# Designing a minibinder for ribosomal protein eL30

The target is large ribosomal subunit protein eL30 from Methanosarcinales.

Target sequence: MDIDLNKVLRNVVKTGTVFIGSKQTIKAVDNQKAKVVILSSNCPKDIEDRIAGKVPLINYPGIGIELGTTCDKPFSIAAMAVIEPGESDIMAVKAQ

Starting binder sequence: MRERILRYLERAMRFAVREGDAEMFFDAVIDYAYEIEEELEEFEEAYIEHMEDFIEEYGGKDPKADRILRELEELRDEILEKFREIRERLQ

Predicted complex (target, then binder):
């Protein structure tokens, strides 16, 4: 995969619709609004288990504070949900 | 360590007030708590101190801050329950 994930994430946050944070992400998945979910490398297993199998997952290689920085947020992000990809290529990123 | 945690909380709160989104602060607290599990007691104390300081500094002086404070008060029990759940996870 040759897609720059950091650039794609910044683009989806800027041009699309995302829900940020573990509670907001779980709500979006439970309401069937999430098209794909991004998890930090240190996202707790119990959070991942609430999401896995319901929606495609993208594993961000950095920890939560690094994902926050990439998304231009001054806080840690364990999980985030993409509701609308906007102009981003986020839907082209290989999910698992 | 307490000062680093208080700065994190202050930055997250300012962002949430600016966006008008108390749930954003809630998630900023909980997502970070998972990251610093081994310092959870100190984090919880800092959270309480931060909320008291924010109420004292901004309460009744800024309508956006007052609305956020009311919403976070409604979420207080849920935040404290999450701290308890994370603490039990470490057992």
């Amino acid at each position: 995969m040759d897609i720059d994930l950091n650039k794609v994430l910044r683009n989806v946050v800027k041009t699309g619709t995302v829900f940020i944070g573990s509670k907001q992400t779980i709500k979006a998945v439970d309401n069937q609004k999430a098209k794909v979910v991004i998890l930090s490398s240190n996202c707790p297993k119990d959070i991942e288990d609430r999401i896995a199998g319901k929606v495609p997952l993208i594993n961000y290689p950095g920890i939560g504070i690094e994902l926050g920085t990439t998304c231009d947020k001054p806080f840690s992000i364990a999980a985030m949900a993409v509701i609308e990809p906007g102009e981003s290529d986020i839907m082209a990123v290989k999910a698992q | 360590m307490r000062e680093r945690i208080l700065r994190y909380l202050e930055r997250a709160m300012r962002f949430a007030v600016r966006e008008g989104d108390a749930e954003m602060f809630f998630d900023a607290v909980i997502d970070y708590a998972y990251e610093i599990e081994e310092e959870l007691e100190e984090f919880e104390e800092a959270y309480i101190e931060h909320m008291e300081d924010f109420i004292e500094e901004y309460g009744g002086k800024d309508p956006k801050a007052d609305r956020i404070l009311r919403e976070l008060e409604e979420l207080r029990d849920e935040i404290l329950e999450k701290f308890r759940e994370i603490r039990e996870r470490l057992q």

Every structure and every verdict on binding here is computed rather than measured.

1. Our model estimates that D27E with E35A sharply diminishes binding. In the starting binder, Asp27 hydrogen bonds to the backbone of target Lys23 and Gln24, while Glu35 bonds to target Ser76 and the backbone of Ile65. Glutamate may be too long for the first site, and alanine cannot supply the second set of bonds. The design has no reliable pose, and the start remains the running best.

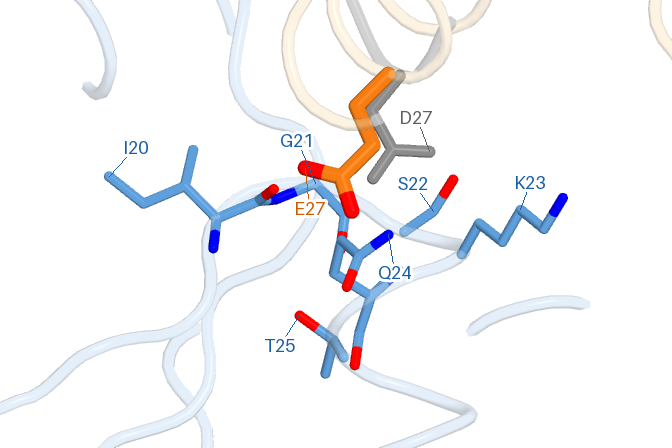
D27E overlaid on the earlier pose near target Gly21, Lys23 and Gln24, with the old side chain gray, the new one orange and target residues blue. Throughout, dashed lines are the polar contacts of just the one model drawn; only those that persist from model to model count as bonds in the text.

2. After D27G and A28S, the predicted affinity for the target is far lower. Both sit in the binder's second helix, where glycine removes Asp27's bonding group and serine puts a hydroxyl where Ala28 rests against target Phe75. Either could hurt, and glycine may also loosen the helix.

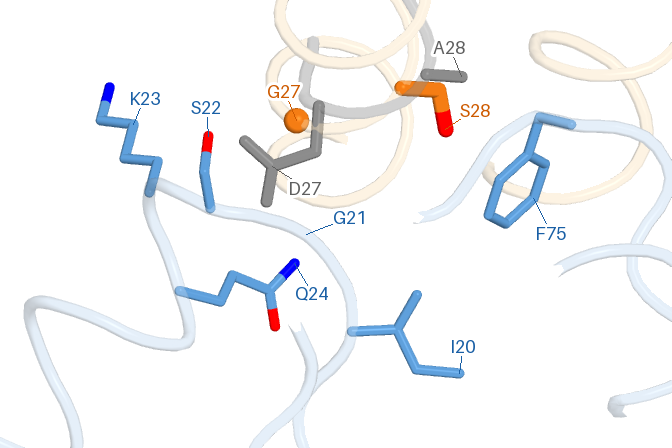
D27G and A28S beside target Lys23, Gln24 and Phe75.

3. F15L with E23Y is predicted to strongly disfavor complex formation. Binder Phe15, in the first helix, lies against target Lys73, Pro74 and Phe75, while binder Glu23 pairs with target Lys23 and hydrogen bonds to Gln24. Tyrosine cannot keep that salt bridge, though its effect cannot be separated from leucine's.

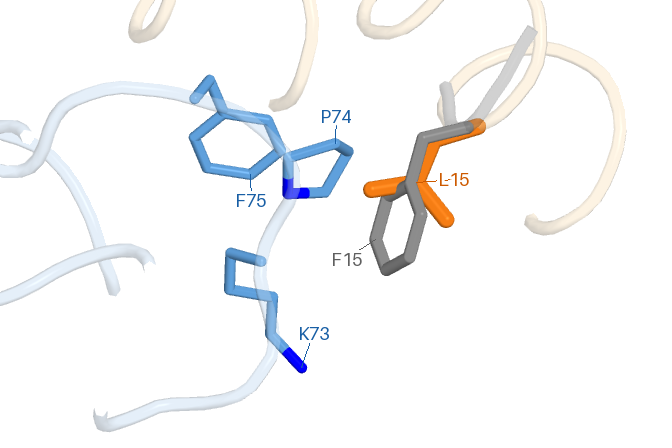
F15L overlaid on the earlier pose near target Lys73, Pro74 and Phe75.

4. The model estimates that D27T with D31L greatly weakens binding. Binder Asp31, one helical turn from Asp27, hydrogen bonds to the side chain of target Ser22 and the backbone of Ser22 and Ala78. Leucine's side chain cannot make these bonds, and threonine is probably a poor stand-in for a carboxylate.

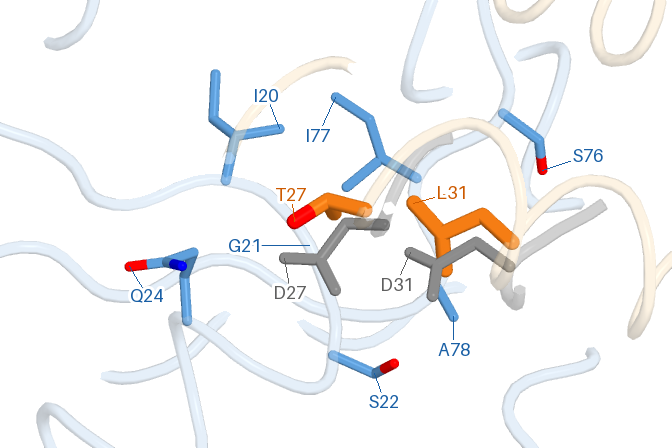
D27T and D31L overlaid on the earlier pose near target Ser22, Gln24 and Ala78.

5. After F15A and A33S, the computed affinity is higher, and both replacements enter the running best. Binder Ala15 touches only target Pro74, and loop position 33 has no steady contact before or after. Elsewhere, binder Tyr8, Glu23 and Asp31 gain packing against target Ile65, Gln24 and Ile77, respectively. The binder may settle a little differently, but neither replacement can take sole credit.

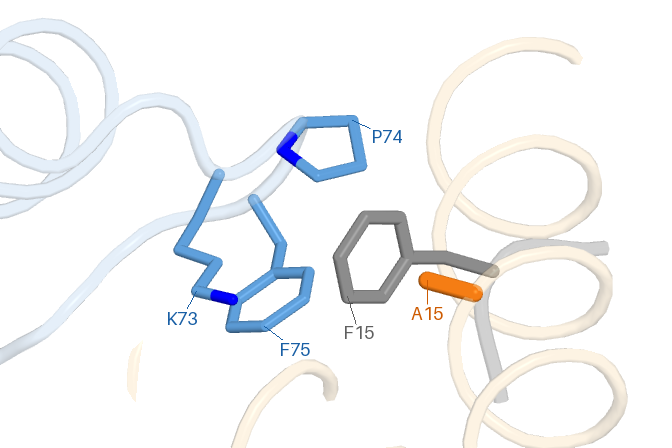
F15A beside target Lys73, Pro74 and Phe75.

6. F26D, D31T and R89Y together are expected to strongly disfavor the complex. The binder gives up Phe26's ring against target Lys23, Asp31's carboxylate at target Ser22 and Ala78, and a salt bridge from Arg89, in its fourth helix, to target Asp46. Any of these losses could explain why no dependable pose emerges.

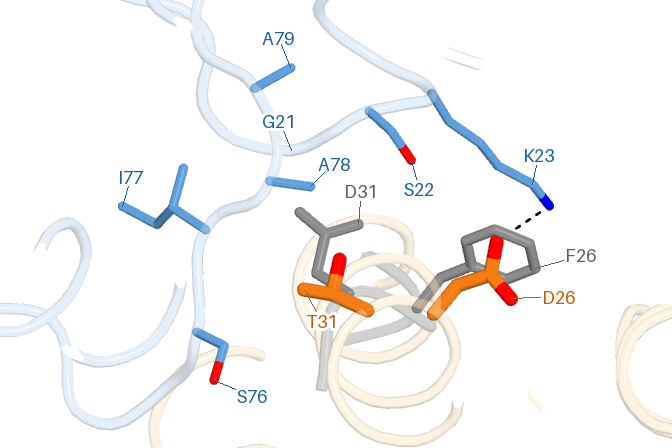
F26D and D31T beside target Ser22, Lys23 and Ala78.

7. By our model's estimate, A28R with R89E cuts binding severely. Arginine is probably too bulky for the spot where binder Ala28 meets target Phe75. At binder position 89, glutamate turns an attraction to target Asp46 into a possible repulsion.

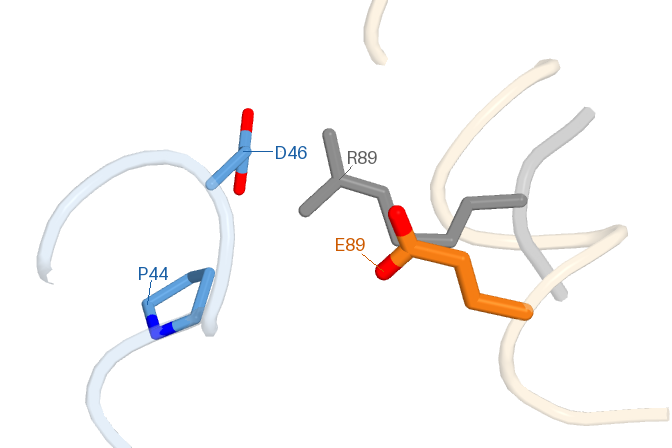
R89E beside target Pro44 and Asp46.

8. With A12Y, Y34R and E35Y, the modelled affinity is much lower. In the running best, binder Ala12 sits against target Phe75, Tyr34 against target Pro44 and Ala78, and Glu35 bonds to target Ser76 and the backbone of Gly64 and Ile65. Crowding at 12 or disrupted loop contacts could be responsible, but the new placement is too uncertain to tell.

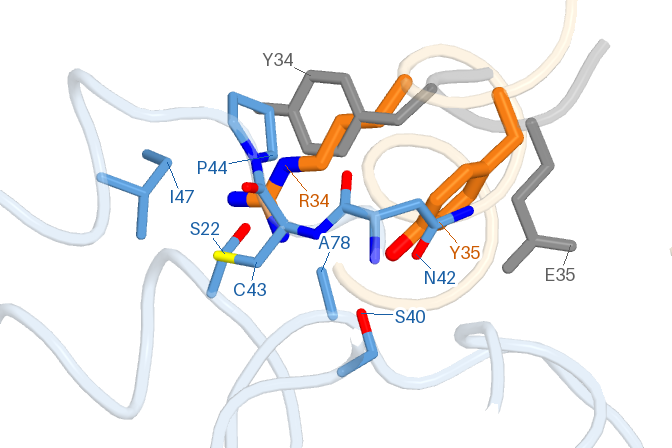
Y34R and E35Y overlaid on the earlier pose near target Asn42, Pro44 and Ala78.

9. Y8R with E23D is predicted to work heavily against complex formation. Binder Arg8 still touches target Ile65 but loses tyrosine's contact with Phe75 and its hydrogen bond to the Ser76 backbone. Binder Asp23 stays against target Gln24 but no longer bonds to it or pairs with Lys23. The charge at 23 is unchanged, which suggests that those contacts depend on reach.

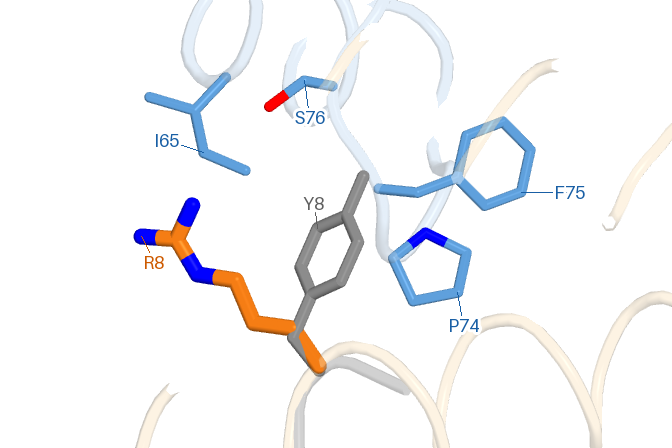
Y8R beside target Ile65, Phe75 and Ser76.

10. Our model estimates that R11F, A28M and R89W greatly diminish binding. Binder Arg11 only grazes target Pro74, whereas Phe11 packs against Ile20, Lys73 and Phe75. But the binder shifts: its positions 12 and 28 leave target Phe75, Tyr8 loses its contacts with target Ile65 and Ser76, and Trp89 finds nothing to replace the salt bridge to target Asp46. The new packing apparently cannot repay those losses.

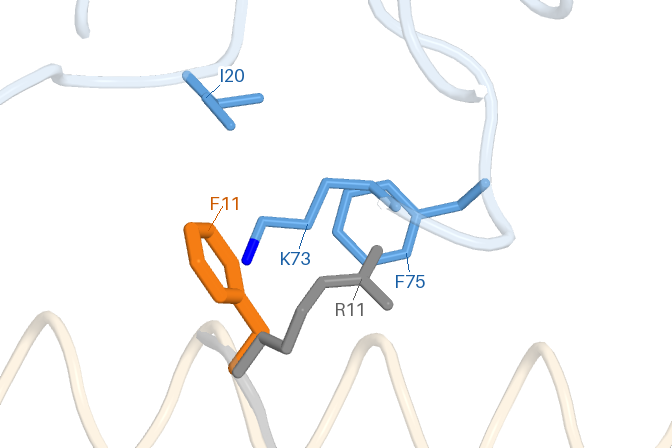
R11F near target Ile20, Lys73 and Phe75, with the old binder overlaid on the new pose.

11. After Y8T and Y34M, the predicted affinity falls steeply. Threonine is probably too short to reproduce binder Tyr8's contacts with target Ile65, Phe75 and Ser76. Methionine, meanwhile, substitutes a flexible chain for the flat ring lying against target Pro44 and Ala78.

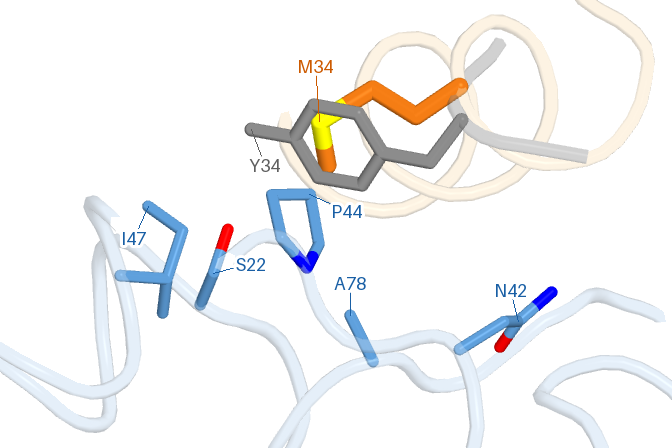
Y34M beside target Pro44, Ile47 and Ala78.

12. I36S, E73K and E85R are predicted to favor complex formation, and all three join the running best. None of these binder positions, one in a loop and two in the fourth helix, steadily touches the target before or after. Elsewhere, binder Ser33 gains a hydrogen bond to target Asn42, and the backbone of binder Asp31 gains one to target Ser76. Binder Tyr8 and Tyr32 lose packing with target Ile65 and Ser76, respectively, and Glu23 loses its bond to target Gln24. The benefit seems indirect, and the contacts do not clearly explain it.

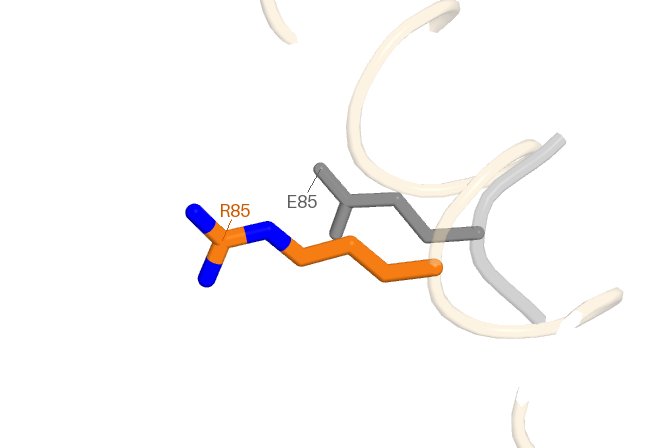
E85R, with no target residue near enough to draw.

13. The model estimates that Y8D with R89E weakens binding drastically. Aspartate has neither the ring that binder Tyr8 sets against target Phe75 nor its reach toward the Ser76 backbone. Glutamate again places a negative charge where binder Arg89 pairs with target Asp46.

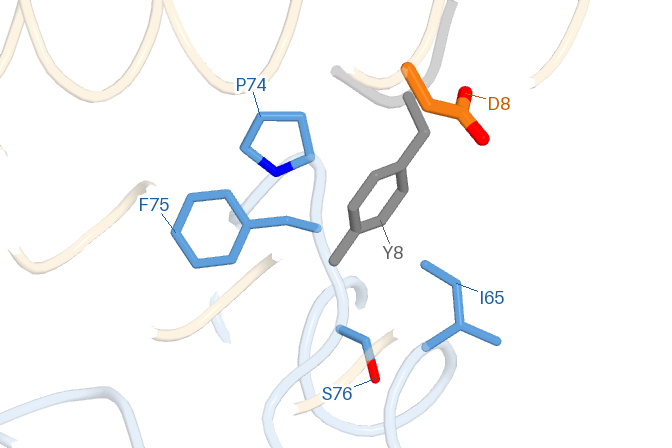
Y8D overlaid on the earlier pose near target Phe75 and Ser76.

14. Following E23R and Y32W, the expected affinity is far lower. Binder Glu23 forms a salt bridge with target Lys23, so arginine plausibly meets repulsion there. Binder Tyr32 only brushes target Ser76, and without a trustworthy pose the effect of the larger tryptophan is unclear.

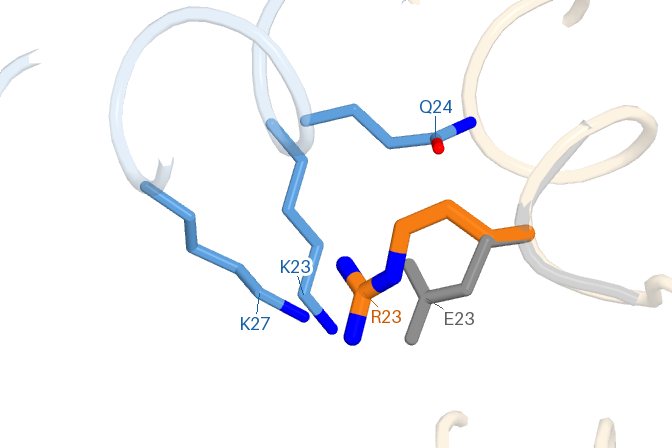
E23R overlaid on the earlier pose near target Lys23, Gln24 and Lys27.

15. F26A with D31T strongly disfavors the modelled complex. Alanine removes the binder ring that lies along target Lys23. Threonine can hydrogen bond, but it is neutral and branched, and probably cannot bridge target Ser22 and Ala78 as binder Asp31 does.

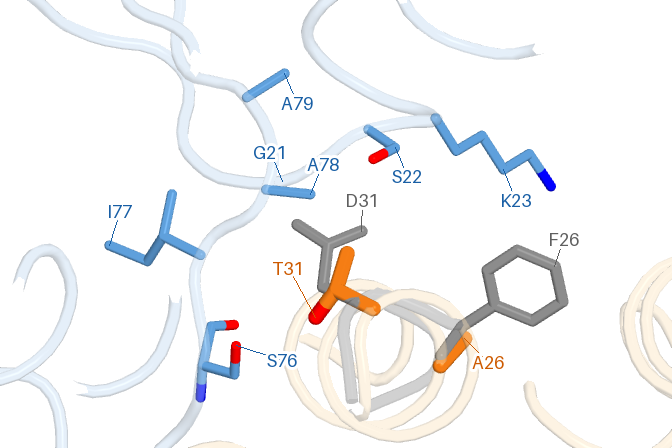
F26A and D31T overlaid on the earlier pose near target Ser22, Lys23 and Ala78.

16. Our model estimates a large loss of binding from I30M with D31E. Binder Ile30 makes only a glancing contact with target Ser22, so suspicion falls on the closely bonded Asp31. Glutamate keeps the charge, but its extra carbon may push the carboxylate out of position. A contribution from methionine cannot be excluded.

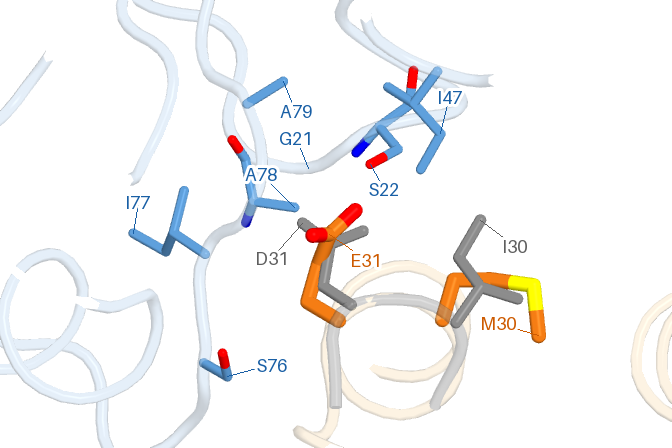
I30M and D31E overlaid on the earlier pose near target Ser22, Ile77 and Ala78.

17. After Y8W and Y32I, the computed affinity is much lower. Tryptophan keeps binder position 8 aromatic, but it is larger and lacks tyrosine's hydroxyl for bonding to the backbone of target Ser76. A ring alone may not be enough, although the replacement at the peripheral binder position 32 could also matter.

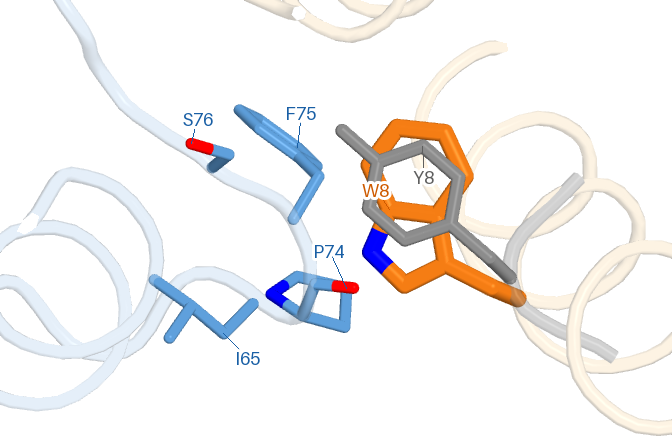
Y8W overlaid on the earlier pose near target Phe75 and Ser76.

18. A28P, I30V and E78K are predicted to make complex formation far less favorable. Proline may distort the binder's second helix just where Ala28 meets target Phe75, and valine trims a marginal contact with target Ser22. Lysine reverses the charge of binder Glu78, a salt bridge partner of target Lys23.

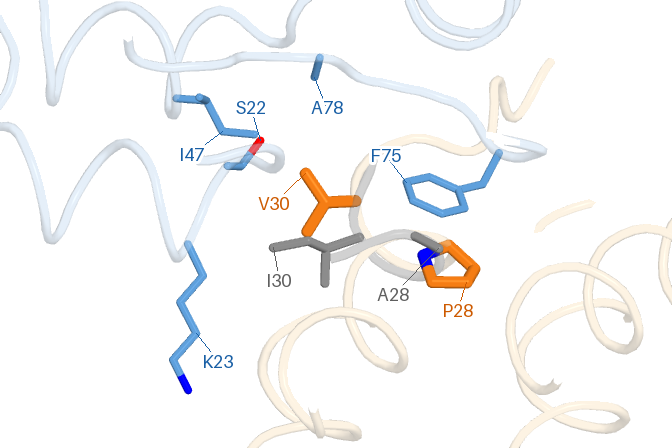
A28P and I30V overlaid on the earlier pose near target Ser22 and Phe75.

19. Our model estimates that A15E with E37L boosts binding, and both are kept. Where binder Ala15 touches only target Pro74, Glu15 lies along Lys73, Pro74 and Phe75 and forms a salt bridge with Lys73. Binder Asp21 gains a hydrogen bond to target Gln24, Asp27 gains one to the backbone of target Ser22, and Glu23 moves its salt bridge from target Lys23 to Lys27. Position 37, in the binder's third helix, has no steady contact either way, so the new charge pair is a plausible explanation, though it is not tested alone.

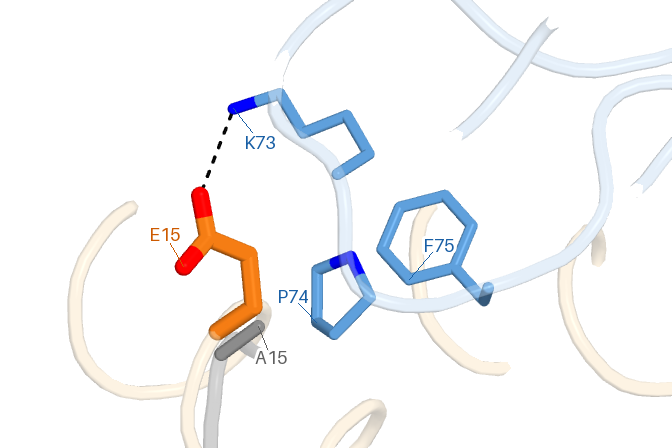
A15E beside target Lys73, Pro74 and Phe75.

Design 19 is the best overall, with a confidently modelled interface and far better predicted binding than the start. It differs from the starting binder by F15E, A33S, I36S, E37L, E73K and E85R.

Final binder sequence: MRERILRYLERAMREAVREGDAEMFFDAVIDYSYESLEELEEFEEAYIEHMEDFIEEYGGKDPKADRILRELKELRDEILEKFRRIRERLQ

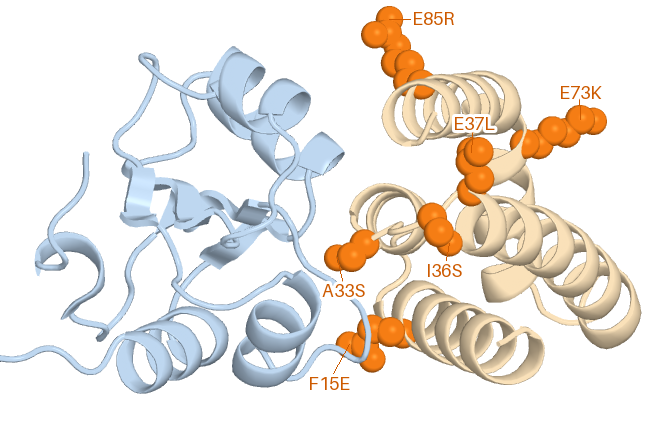
The whole final complex, with the target pale blue, the binder pale orange and side chains that differ from the start as orange spheres.

What this target wants has to be inferred, since every design changes several positions at once. At the center, the predictions favor aspartates at binder positions 27 and 31, whose short carboxylates bond to the target backbone from Ser22 to Gln24 and at Ala78. Every design that replaces either one, even with glutamate, fares far worse. Around target Phe75, they favor the binder's Tyr8, with its ring and hydroxyl, and small side chains at 12 and 28, alongside the untested Met24.

Toward the edges, the predictions favor acidic binder residues facing the target's lysines: Glu15 for Lys73, Glu23 for Lys27 and Glu78 for Lys23. Binder Phe26 adds packing against target Lys23, and Ser33 offers a hydrogen bond to target Asn42. The predictions argue against reversing the charges of interface salt bridges, putting bulk at binder positions 12 or 28, placing glycine or proline in the second helix, and adding new packing at the cost of the existing hold on target Phe75.